# Mutating an antibody Fv against the bacterial RNA-binding protein KhpA

Target, KhpA: MVTMEEELIAYIARALVDRPGEVTVTKSPGEGLEILQLRVASEDVGKVIGKHGRIARALRTLLSASAHASQTRYALEIID

Starting Fv, with heavy chain (HC) and light chain (LC) each numbered sequentially: VH: EVQLEQSGAELMKPGASVKISCKATGYTRPYLTIEWIKQRPGHSLEWIGEITIGSGSTYYNEKVKGKVTFTADASSNTAYMQLSSLTSEDSAVYYCARKRTPFIYWGQGTTLTVSS VL: DIELTQSPATLSVTPGDSVSLSCRASQSVGTNLHWYQQKSHESPRLLIKYFSVLLSGIPSRFSGSGSGTDFTLSINSVETEDFGVYFCQQGNDQPFTFGGGTKLDIK

Structure prediction before any mutation:
């Protein structure tokens, strides 16, 4: 079952990249933490990280705010 | 599996320049970011910066401004770090690593000794 | 730059003891805190990513906890192979930074 947080990250990533069809988000479970693994086309990685990591940090902030209501802690891992 | 092979130990005099290499194998994607990390004896680890093989994009820790230059050769899948105007403070083990963070794959390290 | 302060600098223990290593960040790093082990003359080895997630092949006696600014690496029943230096590292902000390390020594 795809969670709201997975859909949120995928939606935003597709808006940022040149190859939205290559965007995937998968969930890897951990103890008290779930890792969302974002994959994009290799040439699009810079677009989801952003200069000085600003985009990645914004994505993590949005994810944290969204997950507050679900009581699940998430980490975002951008797979390059 | 990704493997990182670094060039061998270097013994240098102050004021010289040195170029350390990091060759990635077991990786076939068009872009690969290589991280560089310094460890002086008895000290912690210090992130130097990164270069993306394929695009040539670089990012440097402000602390190494003017000391370090990254280059890459996409055909051999090799990243290079050049250190200039060497001083004894540049004596350290230098690692290359993959991925951006956390650092999962590490080269074996290159020991640089700068002695007068 | 985000400063990571590890304490204690050295822990001397007997195999079988349980220990906790502290890492405190000068500002929040969220969940983006990672732990490495380094043995003498070796490259660092990633043990725990995102403060609590053990990498494959890492013994279950290792665990991590915390969030934001305060993080703990715990080793339940230390074994002789665990002696070495442990570093925390934040990946939240560039430049990425490491703590000063905690040396785990045999008593």
């Amino acid at each position: 079952m795809v969670t709201m947080e997975e859909e949120l990250i995928a939606y935003i990533a597709r808006a940022l990249v040149d190859r939205p069809g290559e965007v995937t988000v998968t969930k890897s479970p951990g103890e008290g933490l779930e890792i969302l693994q974002l994959r994009v086309a290799s040439e699009d990685v810079g677009k989801v990280i952003g200069k000085h990591g600003r985009i990645a940090r914004a994505l993590r902030t949005l994810l944290s705010a969204s997950a507050h209501a679900s009581q699940t802690r998430y980490a975002l891992e951008i797979i390059d | 599996e990704v493997q990182l092979e670094q060039s061998g130990a270097e013994l240098m005099k102050p004021g010289a320049s040195v170029k350390i290499s990091c060759k990635a194998t077991g990786y076939t994607r068009p872009y690969l970011t290589i991280e560089w990390i310094k460890q002086r004896p008895g000290h912690s680890l210090e992130w130097i910066g990164e270069i993306t093989i394929g695009s040539g994009s670089t990012y440097y820790n402000e602390k190494v401004k003017g000391k370090v230059t990254f280059t890459a050769d996409a055909s051999s899948n090799t990243a290079y770090m050049q250190l200039s105007s060497l001083t004894s403070e540049d004596s350290a083990v230098y690692y290359c690593a993959r991925k951006r963070t956390p650092f999962i794959y590490w080269g074996q390290g290159t020991t640089l000794t700068v002695s007068s | 730059d985000i400063e990571l302060t590890q304490s204690p600098a050295t822990l001397s223990v007997t195999p079988g003891d349980s220990v906790s290593l502290s890492c405190r960040a000068s500002q929040s790093v969220g969940t983006n805190l990672h732990w490495y082990q380094q043995k003498s003359h070796e490259s660092p080895r990633l043990l725990i990513k995102y403060f609590s997630v053990l990498l494959s092949g890492i013994p279950s006696r290792f665990s991590g906890s915390g969030s934001g600014t305060d993080f703990t690496l715990s080793i339940n029943s230390v074994e002789t192979e665990d002696f070495g230096v442990y570093f925390c590292q934040q990946g939240n902000d560039q430049p990425f930074t490491f703590g000063g390390g905690t040396k785990l020594d045999i008593k």

Every structure and binding outcome here comes from prediction, and none from measurement.

## Candidate 1

The mutation is S to Y at LC position 52, in CDR-L2, where the serine grazes target E31 and L33. With tyrosine in place, the Fv is predicted to bind far worse than the starting design, which remains the baseline (the best design so far). No reliable binding mode emerges, so there are no new contacts to inspect. The ring may be too bulky for this spot.

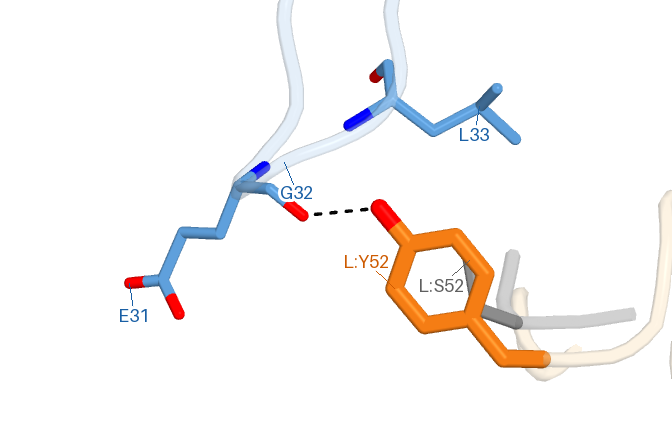
S to Y at LC position 52, with the old side chain gray, the new one orange, and target E31, G32 and L33 blue. Each close-up shows one of several predicted models, with close polar atoms joined by dashes; only those that persist from model to model count as bonds in the text.

## Candidate 2

This pairs G to D at LC position 30 (CDR-L1) with Y to W at LC position 50 (CDR-L2). The glycine has no consistent contact, while the tyrosine rests against target I35, A75 and E77. The predicted effect on binding is favorable, and both mutations enter the baseline.

LC W50 keeps those contacts, adds target L33 and L76, and hydrogen-bonds to target E77. LC D30 only brushes target S64. The larger indole probably covers this mostly hydrophobic patch better, though this candidate cannot divide the credit.

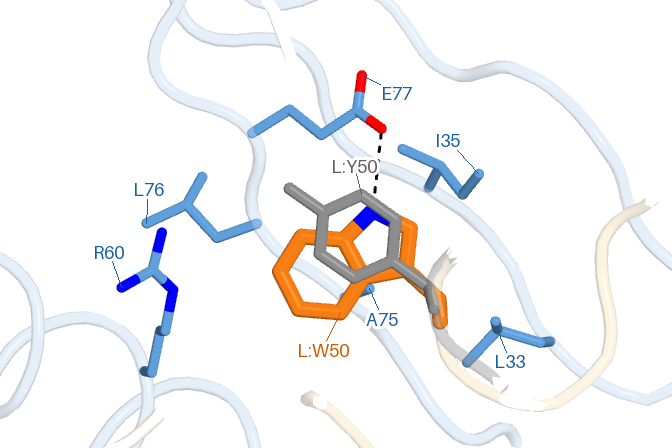
Y to W at LC position 50, with target L33, I35, A75, L76 and E77.

## Candidate 3

Here S to P at LC position 52 accompanies D to S at LC position 93 (CDR-L3). The serine lightly contacts target E31 and L33, and the aspartate forms a salt bridge with target R57. This binder is predicted to underperform the baseline badly and is dropped.

It cannot be placed on the target with confidence. Proline might distort CDR-L2, and serine cannot replace a charge pair, so either mutation could be responsible.

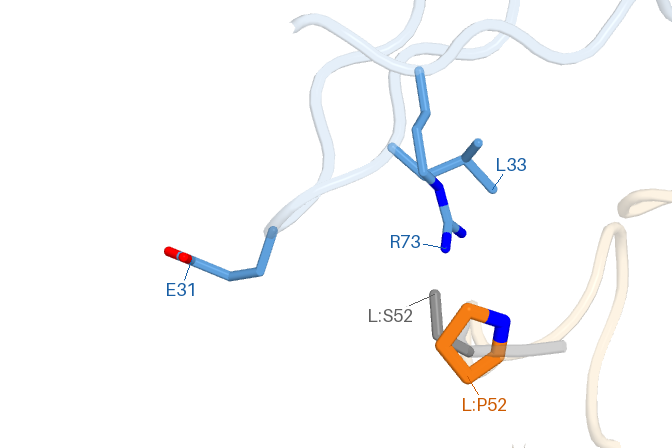
S to P at LC position 52, with target E31, L33 and R73.

## Candidate 4

The mutation is T to N at HC position 101, a CDR-H3 site with no stable target contact. The variant's predicted binding roughly parallels the baseline, so threonine stays. Asparagine finds no lasting partner either, which probably explains why exchanging these small polar residues matters little in this version of the loop.

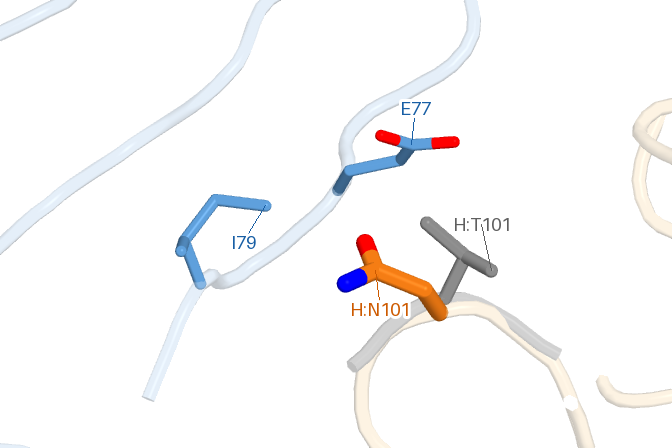
T to N at HC position 101, with target E77 and I79.

## Candidate 5

Next door comes P to Y at HC position 102, where the proline has no regular contact with KhpA. Relative to the baseline, the modelled interaction is stronger, and the tyrosine is kept.

HC Y102 lies against target E77 and hydrogen-bonds to it, while LC Q94 loses contact with target H52. Tyrosine offers reach and a hydrogen-bond donor that proline lacks, and removing proline may also let the loop settle differently.

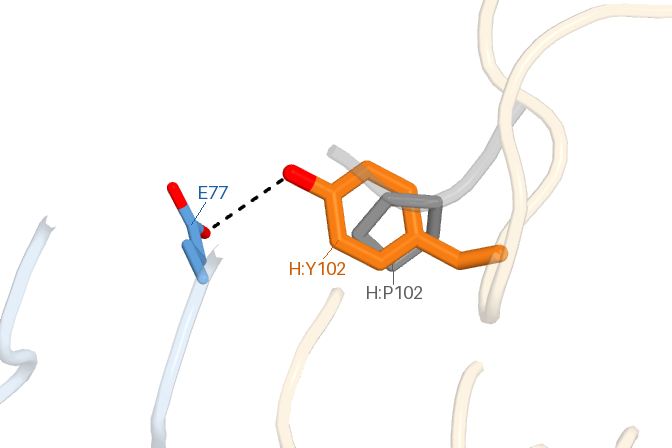
P to Y at HC position 102, with target E77.

## Candidate 6

T to N at HC position 101 returns, together with F to I at LC position 51 (CDR-L2). The threonine now grazes target R60, and the phenylalanine sits against target L33 and R73. Introduced into the baseline, the pair produces a predicted gain in binding, and both carry forward.

HC N101 hydrogen-bonds to target R60 and the I78 backbone and leans on target E77. LC I51 keeps only faint contact with the ring's former partners. Asparagine therefore looks the likelier contributor, perhaps because HC Y102 now helps position it.

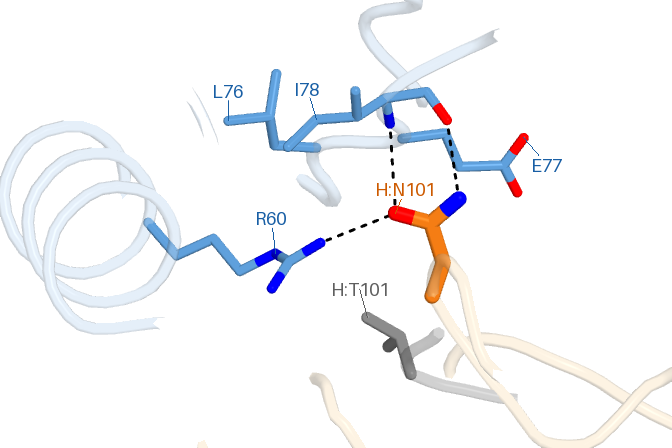
T to N at HC position 101, with target R60, L76, E77 and I78.

## Candidate 7

The HC takes R to S at position 29 (CDR-H1), N to Y at position 101, and Y to N at position 102. The arginine contacts target S42 and D80, hydrogen-bonding to the latter's backbone. The original asparagine bonds to target R60 and I78, and the tyrosine to target E77. With these mutations, the Fv is expected to bind worse, so none is kept.

HC S29 only skims target D80, and HC N102 only skims target R60. HC Y101 lies along target E77, I78 and I79. Hydrogen bonds disappear at every mutated site, and the new packing apparently does not compensate.

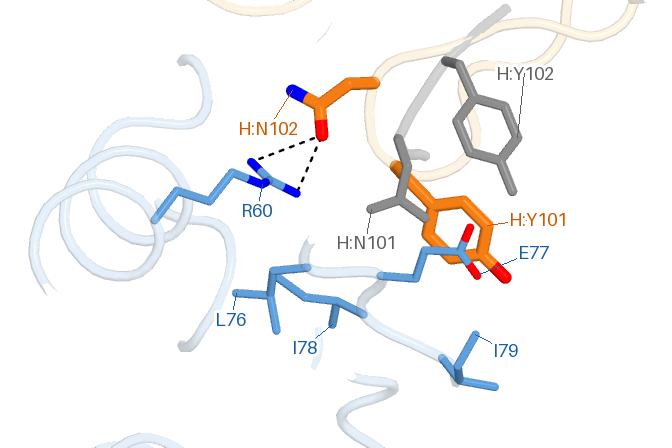
N to Y at HC position 101 and Y to N at HC position 102, with target R60, E77, I78 and I79.

## Candidate 8

K to S at LC position 49 replaces a framework lysine that forms a salt bridge with target E77. The predicted effect is strongly unfavorable, and the lysine stays. The complex has no dependable arrangement to examine, but a short, neutral serine plausibly leaves that glutamate's charge unbalanced within the interface.

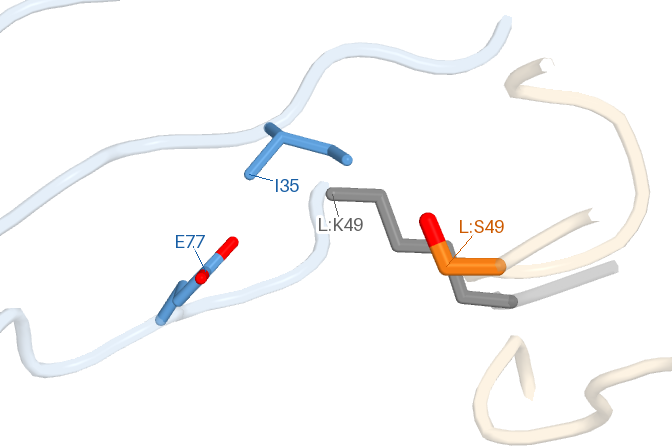
K to S at LC position 49, with target I35 and E77.

## Candidate 9

N to T at HC position 101 removes the asparagine that links target R60, E77 and the I78 backbone. This binder is predicted to underperform the baseline, which keeps asparagine.

Threonine manages just a glancing contact with target R60. This reversal isolates the value of HC N101, probably its hydrogen bonds. The same choice was neutral in candidate 4, so its worth depends on the surrounding residues.

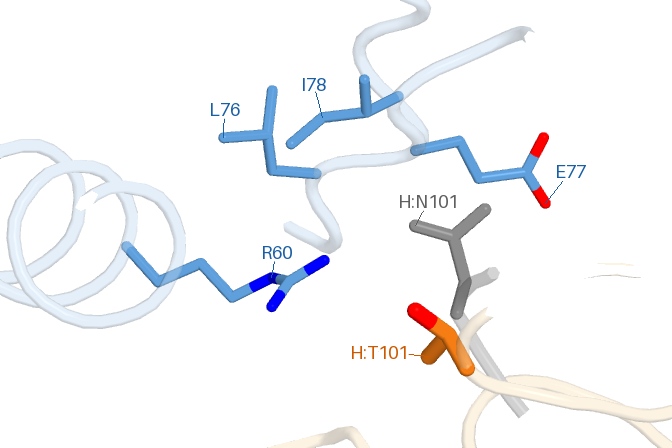
N to T at HC position 101, with target R60, L76, E77 and I78.

## Candidate 10

The mutation is S to D at HC position 57, in CDR-H2, where serine has no persistent target contact. The variant outperforms the baseline in predicted binding and replaces it. Aspartate has no persistent partner either, so the contacts do not explain the gain.

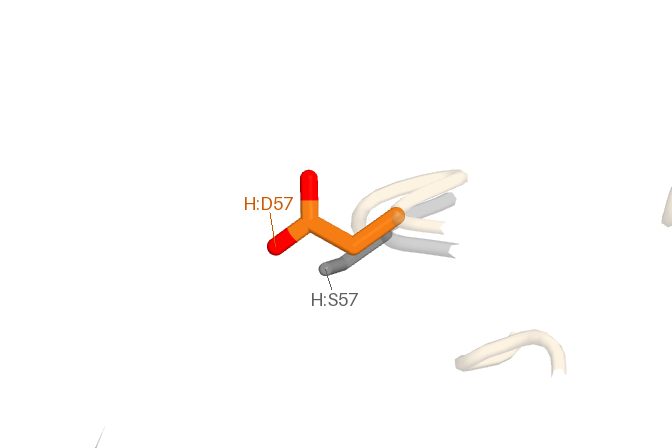
S to D at HC position 57, with no target residue near enough to draw.

## Candidate 11

This combines T to E at HC position 52 (CDR-H2), I to F at LC position 51, and N to D at LC position 92 (CDR-L3). The threonine has no settled contact, the isoleucine brushes target R73, and the asparagine brushes target R57. Relative to the baseline, the computed interaction is stronger, and all three are adopted.

LC F51 again rests on target L33 and R73, LC D92 makes a backbone hydrogen bond to target R57, and HC E52 remains unengaged. Elsewhere, HC P30 gains target S42 and HC Y31 gains target V45 and G46, while HC R29 loses a salt bridge to target D80. Restored aromatic packing and extra negative charge near an arginine could both help, but neither is tested alone.

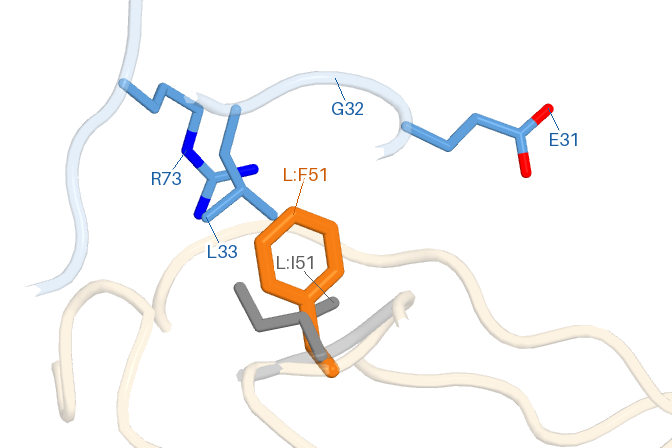
I to F at LC position 51, with target E31, G32, L33 and R73.

## Candidate 12

R to K at HC position 29 comes with D to Y at LC position 92. The arginine bonds to the backbone of target D80, and the aspartate's backbone bonds to target R57. The pair produces essentially no net change in predicted binding, so the baseline stands.

HC K29 preserves the arginine's bond and adds target S42, whereas LC Y92 merely grazes target R57. HC P30 picks up target E43 and the HC T58 backbone bonds to target H52, but LC W50 loses target L76. These gains and losses may cancel.

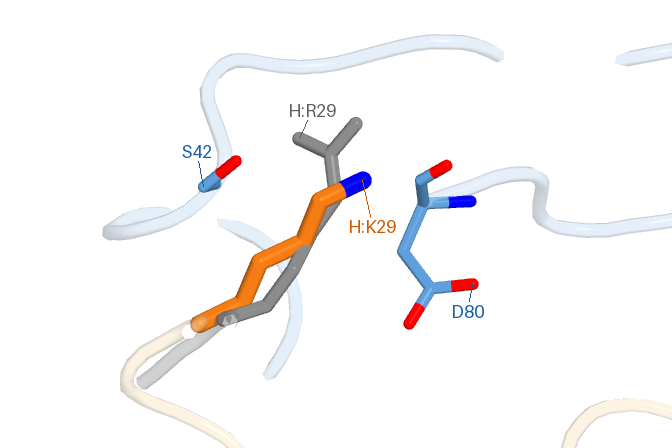
R to K at HC position 29, with target S42 and D80.

## Candidate 13

The LC takes T to V at position 31 (CDR-L1), W to Y at position 50, and V to A at position 53 (CDR-L2). The threonine contacts target R73 and hydrogen-bonds to the target Y74 backbone. The tryptophan covers target I35 and A75 through E77, and the valine also meets target I35. With these in place, the Fv is predicted to bind worse, and the set is discarded.

LC V31 contacts target L33, R73 and A75 but lacks the hydroxyl for bonding. LC Y50 bonds to the target L76 backbone instead of E77, and LC A53 hardly reaches target L33 and I35. Thinner packing and lost hydrogen bonds probably outweigh a new salt bridge between LC D30 and target R73.

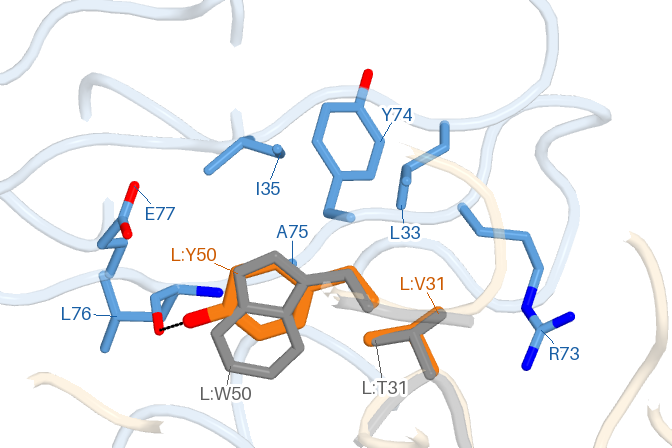
W to Y at LC position 50 and T to V at LC position 31, with target L33, I35 and R73 through E77.

## Candidate 14

In the HC, CDR-H3 takes R to S at position 100, N to R at position 101, and Y to H at position 102. The arginine lies against target I49, I78 and D80, forming a salt bridge with the last. Its neighbors bond to target R60, I78 and E77. The predicted effect is severely unfavorable, leaving the baseline unchanged.

HC S100 disengages, HC R101 puts positive charge beside target R60, and HC H102 touches target E77 without a hydrogen bond. HC Y31 also loses target G46, and LC D92 loses its bond to target R57. Charge repulsion on top of lost anchors is a likely explanation.

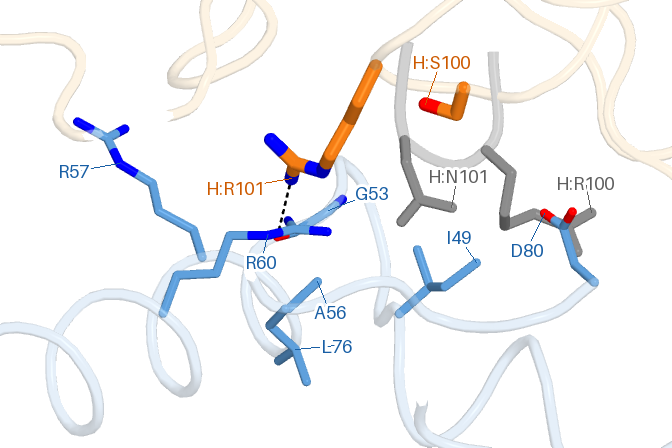
N to R at HC position 101 and R to S at HC position 100, with target I49, R57, R60 and D80.

## Candidate 15

N to H at HC position 101 is paired with D to E at LC position 93. The asparagine engages target R60, E77 and I78, and the aspartate forms a salt bridge with target R57. This binder is predicted to fall far short of the baseline and is set aside.

LC E93 retains the salt bridge. HC H101 still bonds to target R60 but loses target E77 and I78, and HC Y31 comes away from target V45, G46 and I49. The larger histidine may displace the heavy chain, although the longer glutamate could also contribute.

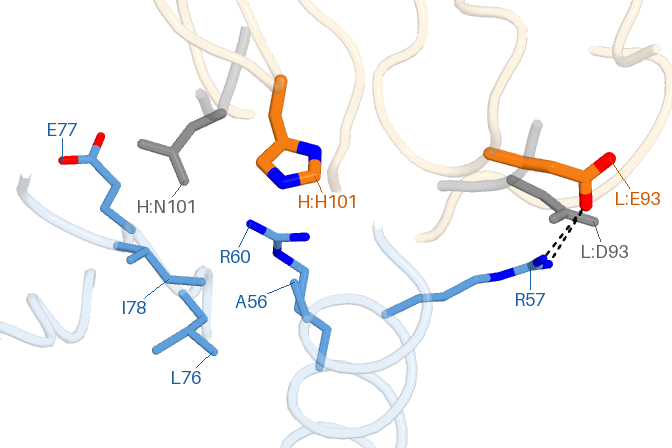
N to H at HC position 101 and D to E at LC position 93, with target R57, R60, E77 and I78.

## Candidate 16

The mutations are P to K at HC position 30 (CDR-H1), Y to P at HC position 102, and W to Y at LC position 50. The proline rests on target S42, and both aromatics hydrogen-bond to target E77. The variant's predicted binding trails the baseline, so none carries forward.

HC K30 makes a backbone bond to target S42 and contacts target E43, and LC D92 gains a salt bridge to target R57. However, HC P102 disengages, and LC Y50 loses target L76 and the bond to E77. HC R100 also releases target D80, and HC N101 loses its bond to target R60. That fits the idea that HC Y102 helps organize its loop.

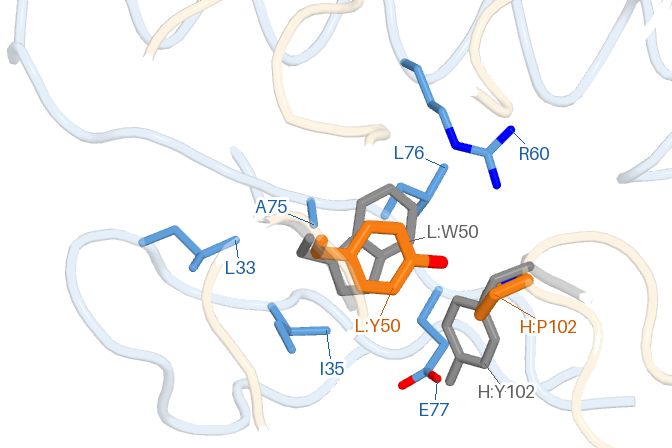
W to Y at LC position 50 and Y to P at HC position 102, with target I35, R60, A75, L76 and E77.

## Candidate 17

W to Y at LC position 50 now comes alone. The tryptophan covers target I35, A75, L76 and E77 and hydrogen-bonds to that glutamate. Introduced into the baseline, tyrosine produces a predicted loss in binding, so tryptophan stays.

LC Y50 still meets target I35, A75 and E77, but gives up L76 and the hydrogen bond. This isolates the preference for tryptophan, probably owing to its broader ring and well-placed NH.

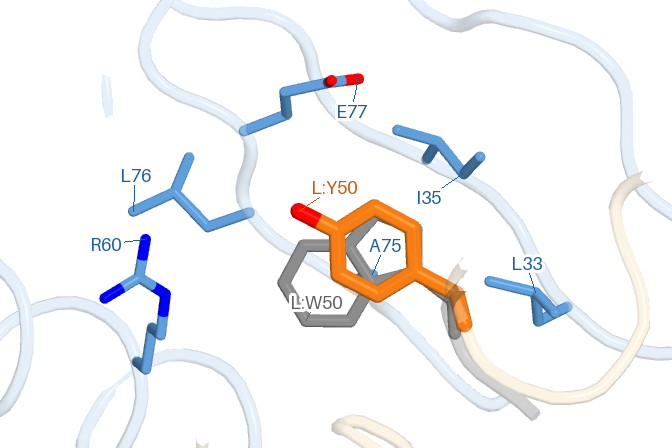
W to Y at LC position 50, with target L33, I35, A75, L76 and E77.

## The best design

The best design overall is candidate 11: VH: EVQLEQSGAELMKPGASVKISCKATGYTRPYLTIEWIKQRPGHSLEWIGEIEIGSGDTYYNEKVKGKVTFTADASSNTAYMQLSSLTSEDSAVYYCARKRNYFIYWGQGTTLTVSS VL: DIELTQSPATLSVTPGDSVSLSCRASQSVDTNLHWYQQKSHESPRLLIKWFSVLLSGIPSRFSGSGSGTDFTLSINSVETEDFGVYFCQQGDDQPFTFGGGTKLDIK

Its HC carries T to E at position 52, S to D at 57, T to N at 101 and P to Y at 102. Its LC carries G to D at position 30, Y to W at 50 and N to D at 92. It is predicted to bind far better than the start, with a confidently modelled interface.

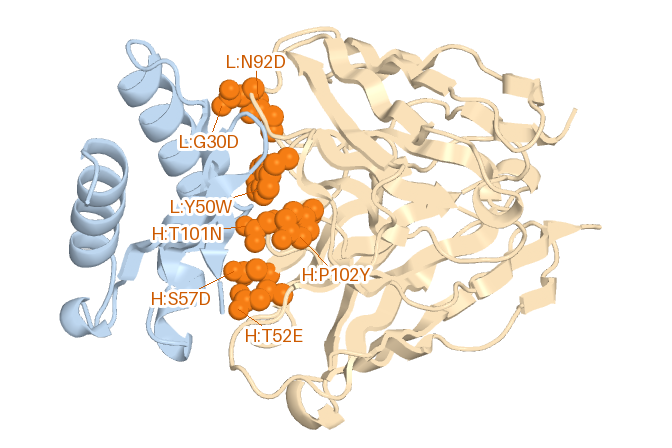
The whole final complex, with the target pale blue, the binder pale orange, and side chains that differ from the start as orange spheres.

## What KhpA wants from a binder

The predictions favor surrounding target E77 with a positive charge, LC K49, and aromatic hydrogen-bond donors, LC W50 and HC Y102. Beside them, they favor a compact amide, HC N101, bridging target R60 and the I78 backbone. A single-mutation comparison supports each of these choices.

Other preferences rest on modelled contacts and grouped mutations. Hydrophobic LC F51 and V53 cover target L33 and I35, LC T31 bonds to the target Y74 backbone, and HC Y31 covers target V45, G46 and I49. Basic HC R29, R98 and R100 gather around target D80, while acidic LC D92 and D93 face target R57. HC D57 is favored on its own, without an evident contact.

The predictions argue against tyrosine, and possibly proline, at LC position 52, where the small serine ends up bonded to the target E31 backbone. They also disfavor replacing LC K49 with serine or shrinking LC W50 to tyrosine. Every combination with a bulky or positive residue at HC position 101 is predicted to bind worse, so the favored choice there remains asparagine, with tyrosine beside it.